Shaping a minibinder for a gamma-butyrobetaine hydroxylase-like domain

A phenylalanine sits on a strand of the target, in a site that also offers small hydrophobic side chains, a short helix and several arginines. The target is a gamma-butyrobetaine hydroxylase-like N-terminal domain-containing protein from Betaproteobacteria, and the binder is a 90-residue minibinder. All structures and binding outcomes here are computational estimates, and none has been measured.

Target sequence: MSAAPGRSQASSHRSPQGEGTPVSADAVHPVDIVHHQASGQLDIGWSDGLQASMSSRDLRCACRCAACVKLRRDGLGPTPPATTRMTELHPVGEFGLQLCFDDGHDRGIYPWPYLRELSSTLASEA

Starting binder: NPYRIFRGNGYWVELDLESEEPYIIISRDRKDESSRVEYRLIFDEETNFYYLYDVNDMSEPVGVLNDYDEDSKTLVLLSKDGKFLEFIQQ

A model of the two together, with the target as the first chain:
């Protein structure tokens, strides 16, 4: 019954700061990114002090690839199960992150301004 | 056939992923040559996305072709400032 808890594996992903980005000095940017594999949470610390924790399911629902845009226009989704888990994240140049999920969905790019918007609207207490 | 044409956000988008040098053209008025801006599309094998480059300044990408989906007739571009730009095939 009590399996020893596996070590929670967290991926740290530091955003490149200022290099090659067309940002004003006032632009809010990420300073810390942690993917908590066991819980499925993505934690982002922002340069203005906001701390956000977002579930894999909420991020999957927020995908704005072409197929997901269409589903949303049609009122059909996306509607992933609550057990959805992010499996990978990859930088897309200086634009943001590609998030990959355990349903095989990997076409979503989450630009930094979008992740900031989601951090403000979806985040639970970190 | 070789042209996929999209409309959205007050712009026309012409896309050709099948040529030897994939490209996208964005214009306010397709008949006004001065409003037409051509971008080179370069595929990134790590993420499987196309980056948009200004043909006059290939030193850094200016956007991403987030996705084109034939079934939904939808094209999504990401601008340099990270905004989603959605276009519907005509």
């Amino acid at each position: 019954m009590s399996a020893a808890p596996g070590r929670s594996q967290a991926s740290s992903h530091r955003s490149p700061q200022g290099e090659g980005t067309p940002v004003s000095a006032d632009a809010v940017h990420p300073v810390d990114i942690v993917h908590h594999q066991a819980s499925g949470q993505l934690d982002i610390g922002w340069s203005d002090g906001l701390q956000a924790s977002m579930s894999s399911r909420d991020l999957r629902c927020a995908c704005r690839c072409a197929a997901c845009v269409k589903l949303r226009r049609d009122g059909l989704g996306p509607t992933p199960p609550a057990t959805t888990r992010m499996t990978e994240l990859h930088p897309v140049g200086e634009f943001g992150l590609q998030l990959c999920f355990d349903d095989g969905h990997d076409r979503g790019i989450y630009p930094w301004p979008y992740l900031r918007e989601l951090s403000s609207t979806l985040a639970s207490e970190a | 056939n070789p042209y996929r044409i999209f409309r959205g956000n007050g712009y026309w988008v012409e896309l050709d992923l099948e040529s030897e040098e994939p490209y996208i053209i964005i214009s306010r008025d397709r008949k006004d040559e001065s409003s037409r801006v051509e971008y080179r599309l370069i595929f990134d094998e790590e993420t499987n996305f196309y980056y948009l480059y200004d043909v006059n300044d290939m030193s850094e990408p200016v956007g991403v072709l987030n996705d084109y989906d034939e079934d939904s007739k939808t094209l999504v571009l990401l601008s340099k400032d990270g905004k989603f730009l959605e276009f519907i095939q005509q």

Each variant carries one substitution in the parent sequence, meaning the best binder up to that point.

Would N48G leave the binder holding the target any differently? Yes, it is predicted to bind more strongly. The binder's N48, on its fifth strand, makes a backbone hydrogen bond to target R107, whereas glycine keeps no lasting contact. Elsewhere, binder N66 gains a hydrogen bond to the backbone of target I109 and binder I88 settles against target R73, while three packing contacts disappear. Glycine's flexibility may let the binder seat itself better. N48G enters the parent sequence.

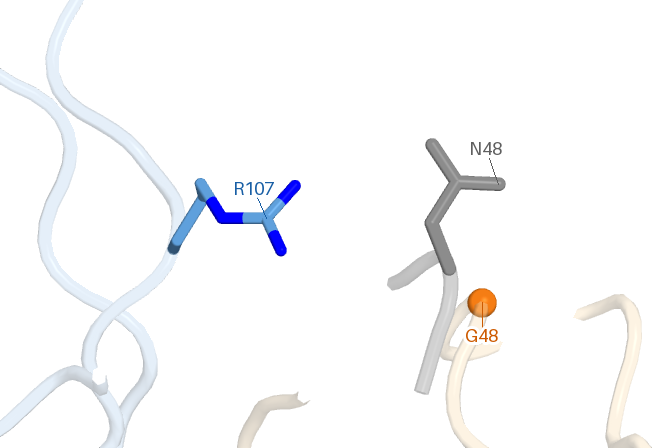
N48G near target R107, with the old side chain in gray, the new one in orange and target residues in blue. The close-ups each come from a single predicted structure, whose polar contacts are dashed; the text follows the consensus of the predictions, so the two can differ.

What is the net effect of E86T? A loss in predicted binding. On the binder's eighth strand, E86 forms a salt bridge with target R64 and rests against V69. Threonine, shorter and uncharged, keeps neither contact, which probably explains the loss. The parent sequence retains E86.

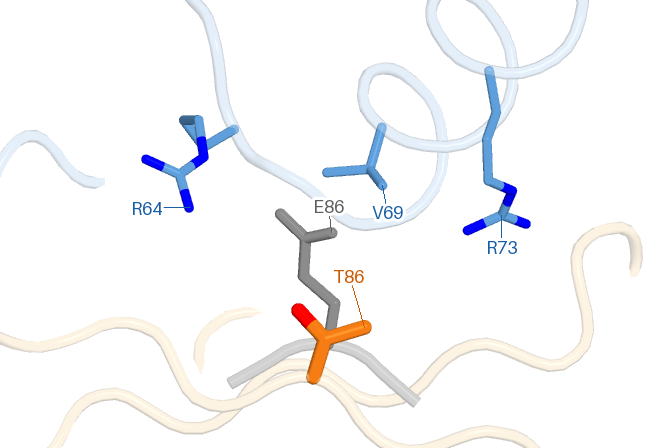
E86T with target R64, V69 and R73.

Would Y51F tighten or loosen the modelled grip? Neither, most likely. Binder Y51, on the fifth strand, lies against target V92 and F95 and hydrogen-bonds to the G93 backbone. Phenylalanine gives up that bond and the F95 contact but touches V92 and G93. The hydroxyl appears dispensable, though tyrosine stays.

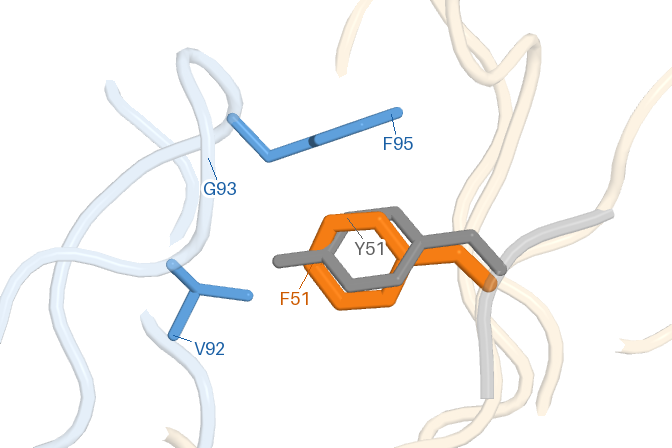
Y51F with target V92, G93 and F95.

How does predicted affinity change with S72A? It rises. This binder loop residue leans on target K70 as either serine or alanine, and binder T47 picks up a contact with target V92. A methyl group may suit the hydrocarbon stretch of the lysine better than a hydroxyl does, although the contacts hardly distinguish them. The parent sequence now carries N48G+S72A.

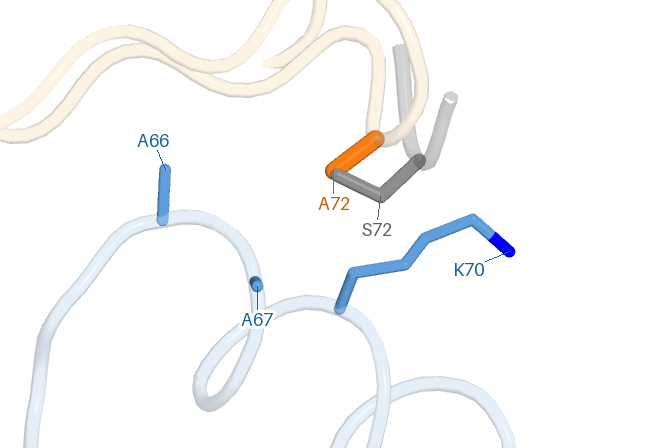
S72A with target A66, A67 and K70.

Should I prioritize F49Y when choosing binders to make? There is no particular reason to, as predicted binding is about the same. Binder F49, on the fifth strand, nestles against target V92, Q98 and I109. Tyrosine keeps all three and adds a hydrogen bond to the G108 backbone, which may only repay the cost of taking its hydroxyl out of water. F49 stays.

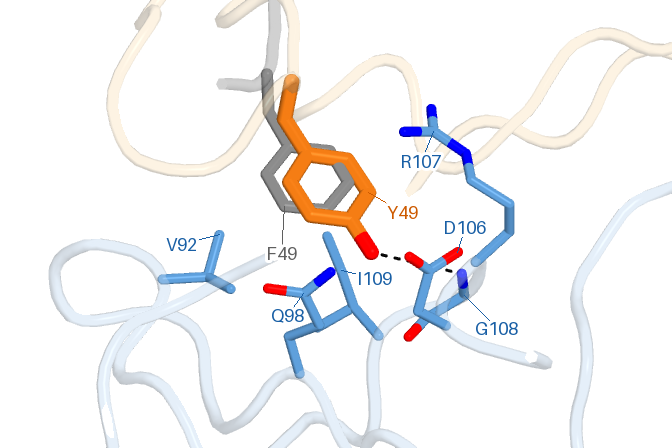
F49Y with target V92, Q98, R107, G108 and I109.

Would S79Y make the binder hold on any differently? Yes, its predicted hold is far weaker. Binder S79, on the seventh strand, only grazes target F95, and tyrosine finds no stable partner. Three contacts go elsewhere: binder T47 with target V92, binder N66 with the R64 backbone, and the backbone of binder Y68 with R107. The large ring may disturb the binder's own structure, and it is not kept.

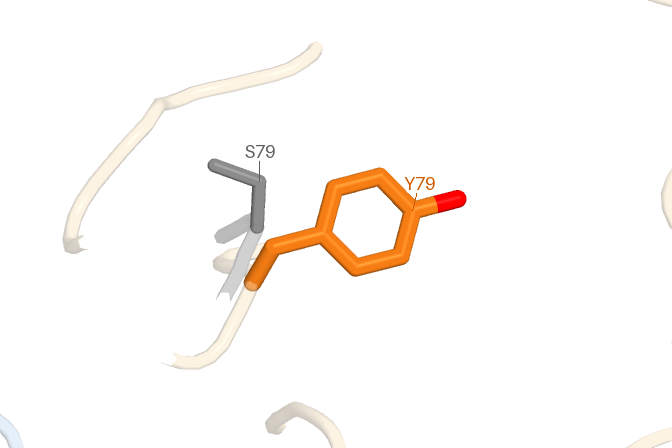
Close-up of S79Y, with no target residue near enough to draw.

What is the net effect of K83E? Essentially none is predicted. Neither lysine nor glutamate at this position on the binder's eighth strand engages the target, which may be why even a charge reversal passes unnoticed. K83 remains.

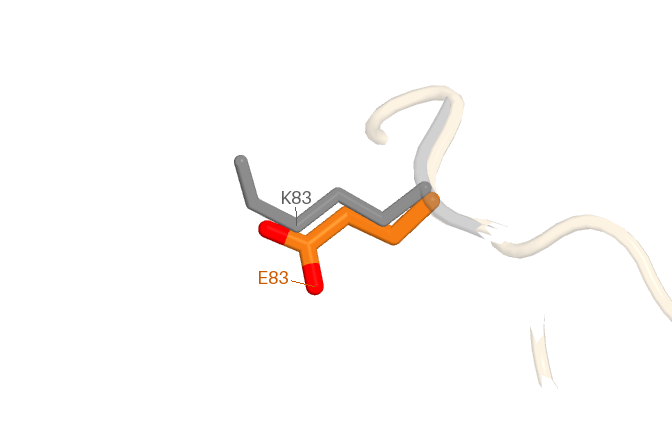
Close-up of K83E, with no target residue in drawing range.

Would E33P tighten or loosen the grip? Neither, by prediction. Position 33 lies in a binder loop that seems to accept proline's rigid backbone, and it has no lasting target contact before or after. The parent sequence is unchanged.

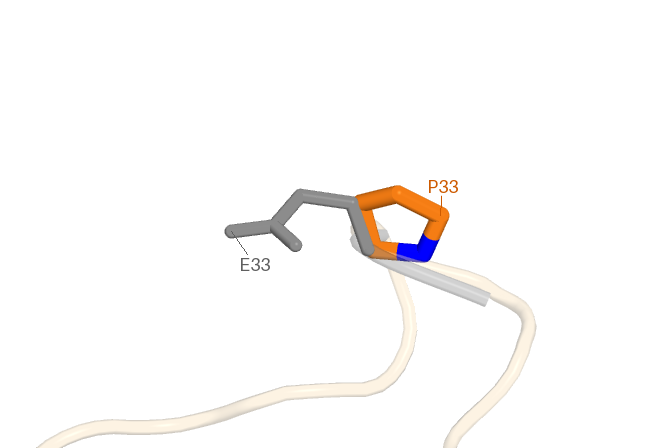
Close-up of E33P, with no target residue nearby to show.

What happens to predicted affinity with E46L? It holds steady. Neither side chain in this binder loop makes a persistent contact with the target, so leucine's hydrophobic surface apparently has nothing to bury itself against. E46 stays.

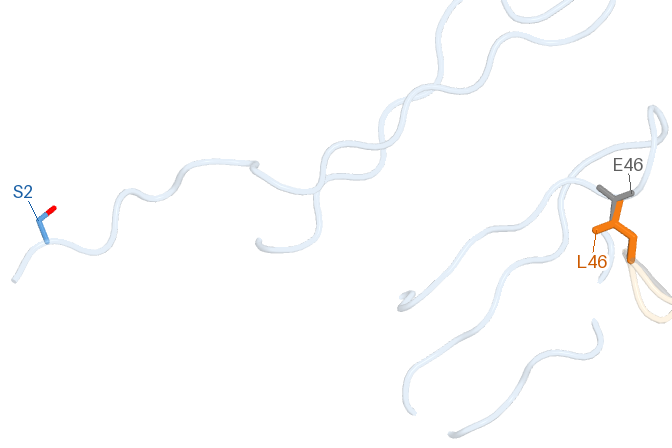
E46L with target S2.

Should I prioritize F49H? Not especially, since computed binding changes little. Histidine preserves the binder's packing against target V92 and I109 and turns the Q98 contact into a hydrogen bond, while contacts elsewhere shift modestly. All three rings tried here seem able to cover this patch, and phenylalanine is retained.

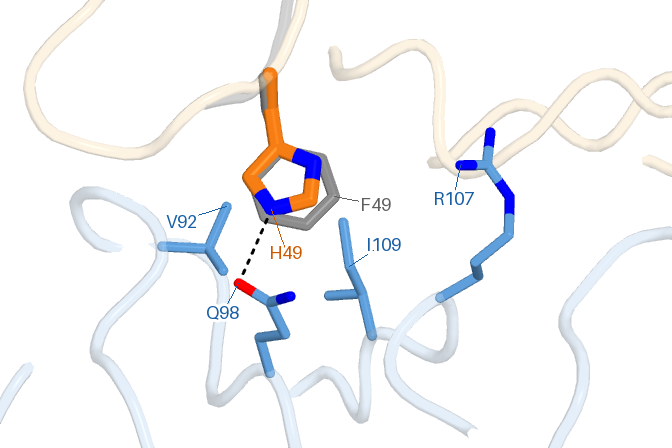
F49H with target V92, Q98, R107 and I109.

Would V37T alter how the binder holds the target? No, it is expected to bind essentially as before. Valine and threonine have similar branched shapes that suit a strand, and this position on the binder's fourth strand engages the target with neither. V37 remains.

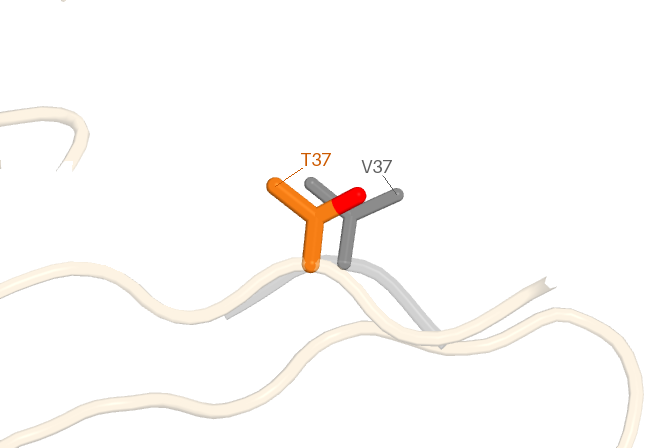
Close-up of V37T, with no target residue close enough to appear.

What is the net effect of G82A? A loss in predicted binding. Binder G82, on the eighth strand, brushes target P111 and P113. Alanine presses against P113, the binder shifts on the target, and binder T47 loses target V92. There may be too little room for a methyl group, or the backbone may need glycine's freedom. Glycine stays.

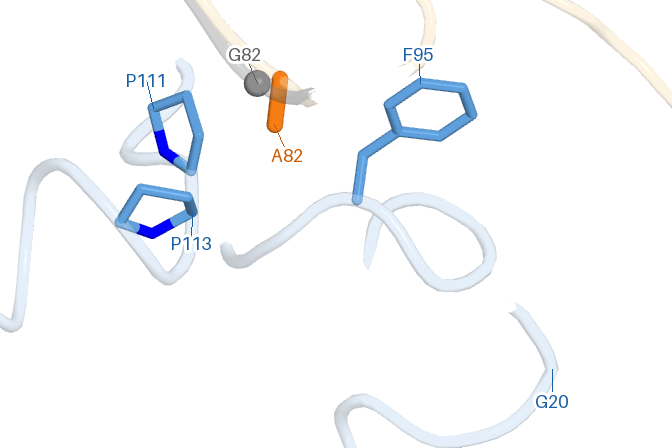
G82A with target F95, P111 and P113.

Would E86M tighten or loosen the modelled grip? Loosen it, and by a lot. Binder E86 loses its salt bridge to target R64, and methionine merely skims V69 and R73. The binder also moves, with its D67 and T74 losing their packing against target R107 and V69 respectively, despite some new contacts along the fifth strand. Length without charge seems a poor substitute, so glutamate is kept.

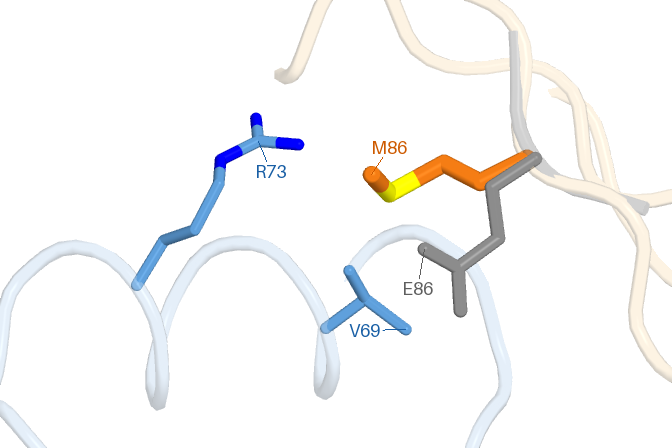
E86M with target V69 and R73, the old binder laid onto the new pose.

How does predicted affinity respond to E86V? It falls. Valine at binder position 86 preserves the contact with target V69 but cannot pair with R64, and no other contacts change. This is the cleanest sign that the salt bridge matters, as all three uncharged replacements lose it and fare worse. E86 stays.

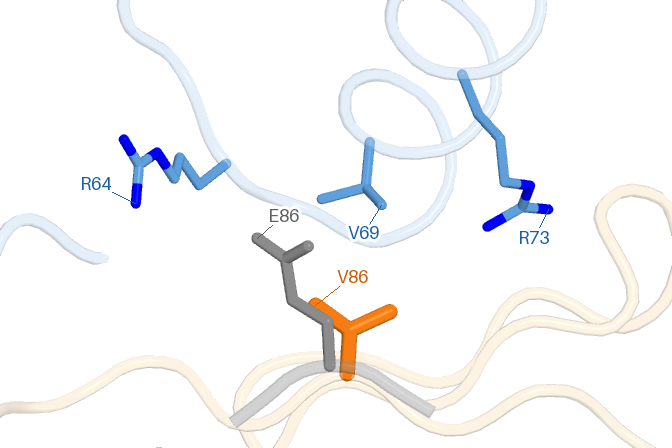
E86V with target R64, V69 and R73.

Should I prioritize T74W? No, predicted binding drops. Binder T74, on the seventh strand, fits against A66 and V69 of the target helix and hydrogen-bonds to R73. Tryptophan spreads over V69, K70 and R73 but gives up A66 and the hydrogen bond. Binder N66 also loses its bonds to the backbones of target R64 and I109. Despite gains around binder positions 47 to 49, the bulky ring seems to spoil the fit, and threonine remains.

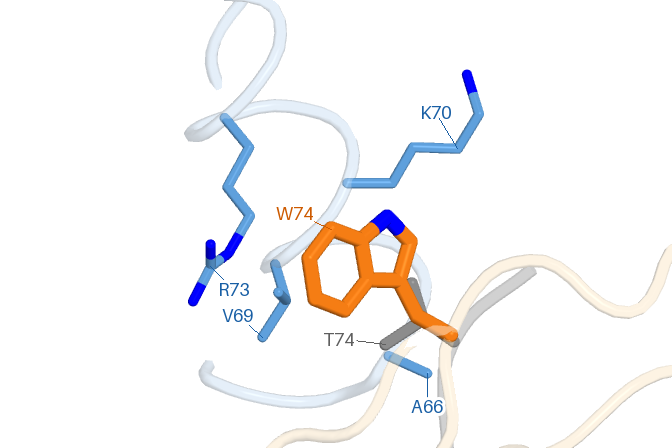
T74W with target A66, V69, K70 and R73.

Would A72M leave the binder bound any differently? Yes, more weakly in the model. Methionine touches target K70 just as alanine does and finds no further partner, while binder T47 and Y68 lose their contacts with target V92 and R107. With alanine ahead of both serine and methionine, this spot seems to favor a side chain that is both small and nonpolar. A72 stays.

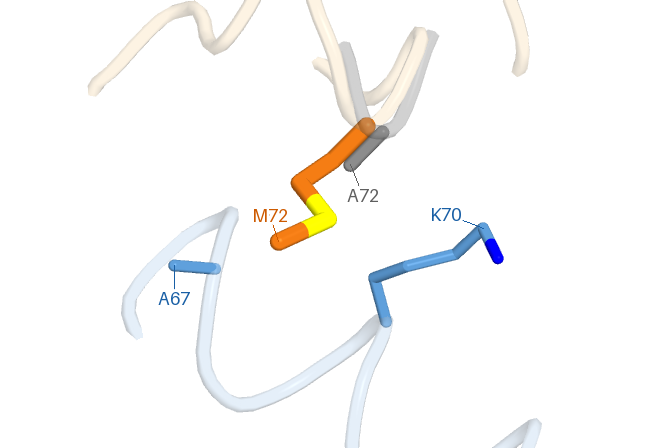
A72M with target A67 and K70, the old binder laid onto the new pose.

What is the net effect of L78F? Predicted binding declines. Binder L78, on the seventh strand, sits against target I109 and P111. Phenylalanine keeps both and reaches F95, which binder K80 now touches too. The added contacts do not explain the decline, though the ring may fit this hydrophobic patch less comfortably. Leucine is retained.

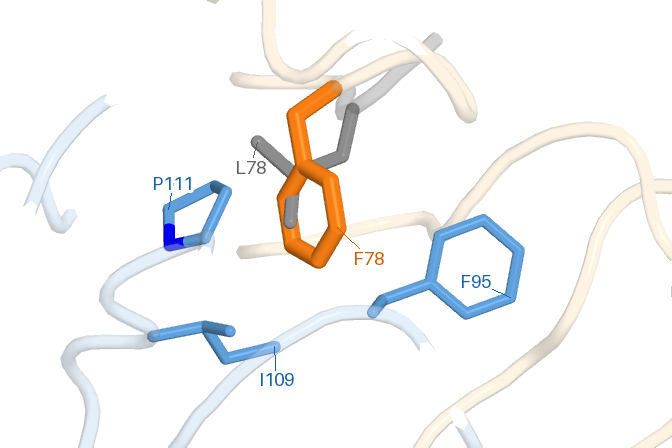
L78F with target F95, I109 and P111.

Would K80S tighten or loosen the grip? Probably neither, as predicted binding is about level. Lysine and serine in this binder loop both make only glancing contact with target F95, so length and charge seem to matter little. K80 stays.

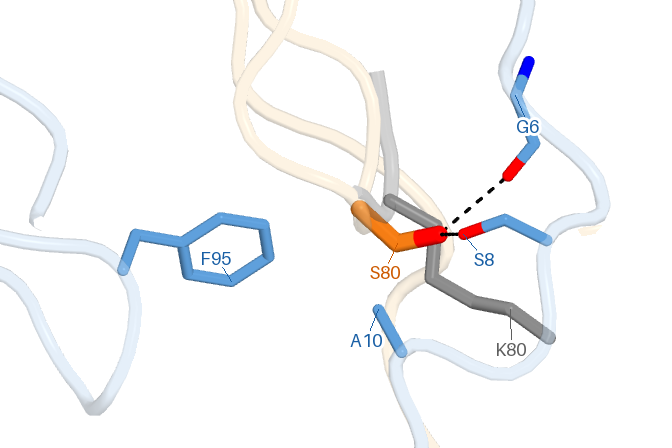
K80S with target G6, S8, A10 and F95, the old binder laid onto the new pose.

What does L78M do to predicted affinity? It lowers it. Like phenylalanine, methionine keeps target I109 and P111 and adds F95, again with binder K80 joining in. Since both a rigid ring and a flexible chain fare worse, leucine's compact, branched shape may matter more than extra reach. L78 remains.

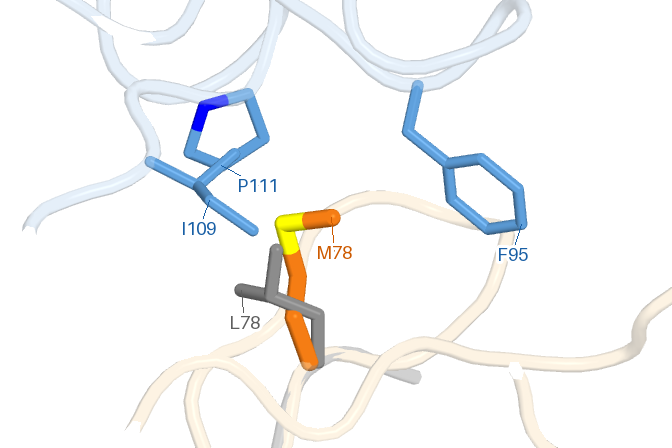
L78M with target F95, I109 and P111.

The best design overall is N48G+S72A, which is predicted to bind better than the starting binder and has a confidently modelled interface.

Final binder: NPYRIFRGNGYWVELDLESEEPYIIISRDRKDESSRVEYRLIFDEETGFYYLYDVNDMSEPVGVLNDYDEDAKTLVLLSKDGKFLEFIQQ

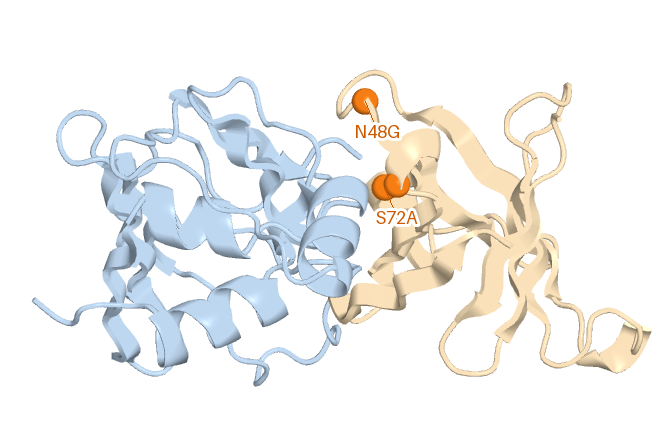
The whole final complex, with the target in pale blue, the binder in pale orange and the side chains that differ from the start as orange spheres.

What does this target want from a binder? The predictions favor an acidic side chain at binder position 86 to pair with target R64. Along the target helix, they favor alanine at 72 against K70 and threonine at 74 against A66, V69 and R73. On the hydrophobic surface, they favor leucine at 78 against I109 and P111, and accommodate more than one kind of aromatic ring at 49 and 51 around V92. Glycine is preferred at 48 and 82. Binder N66 hydrogen-bonds to the target backbone, D67 forms a salt bridge with target R107, and V64 and F84 add packing, though substitutions at these positions are untested.

The predictions argue against removing the charge at 86 and against the bulkier side chains tried at 72, 74, 78, 79 and 82, even when they touch more of the target. An extra hydrogen bond from position 49 brings no clear predicted gain, nor do the substitutions at 33, 37, 46, 80 and 83, where the binder has little or no contact with the target.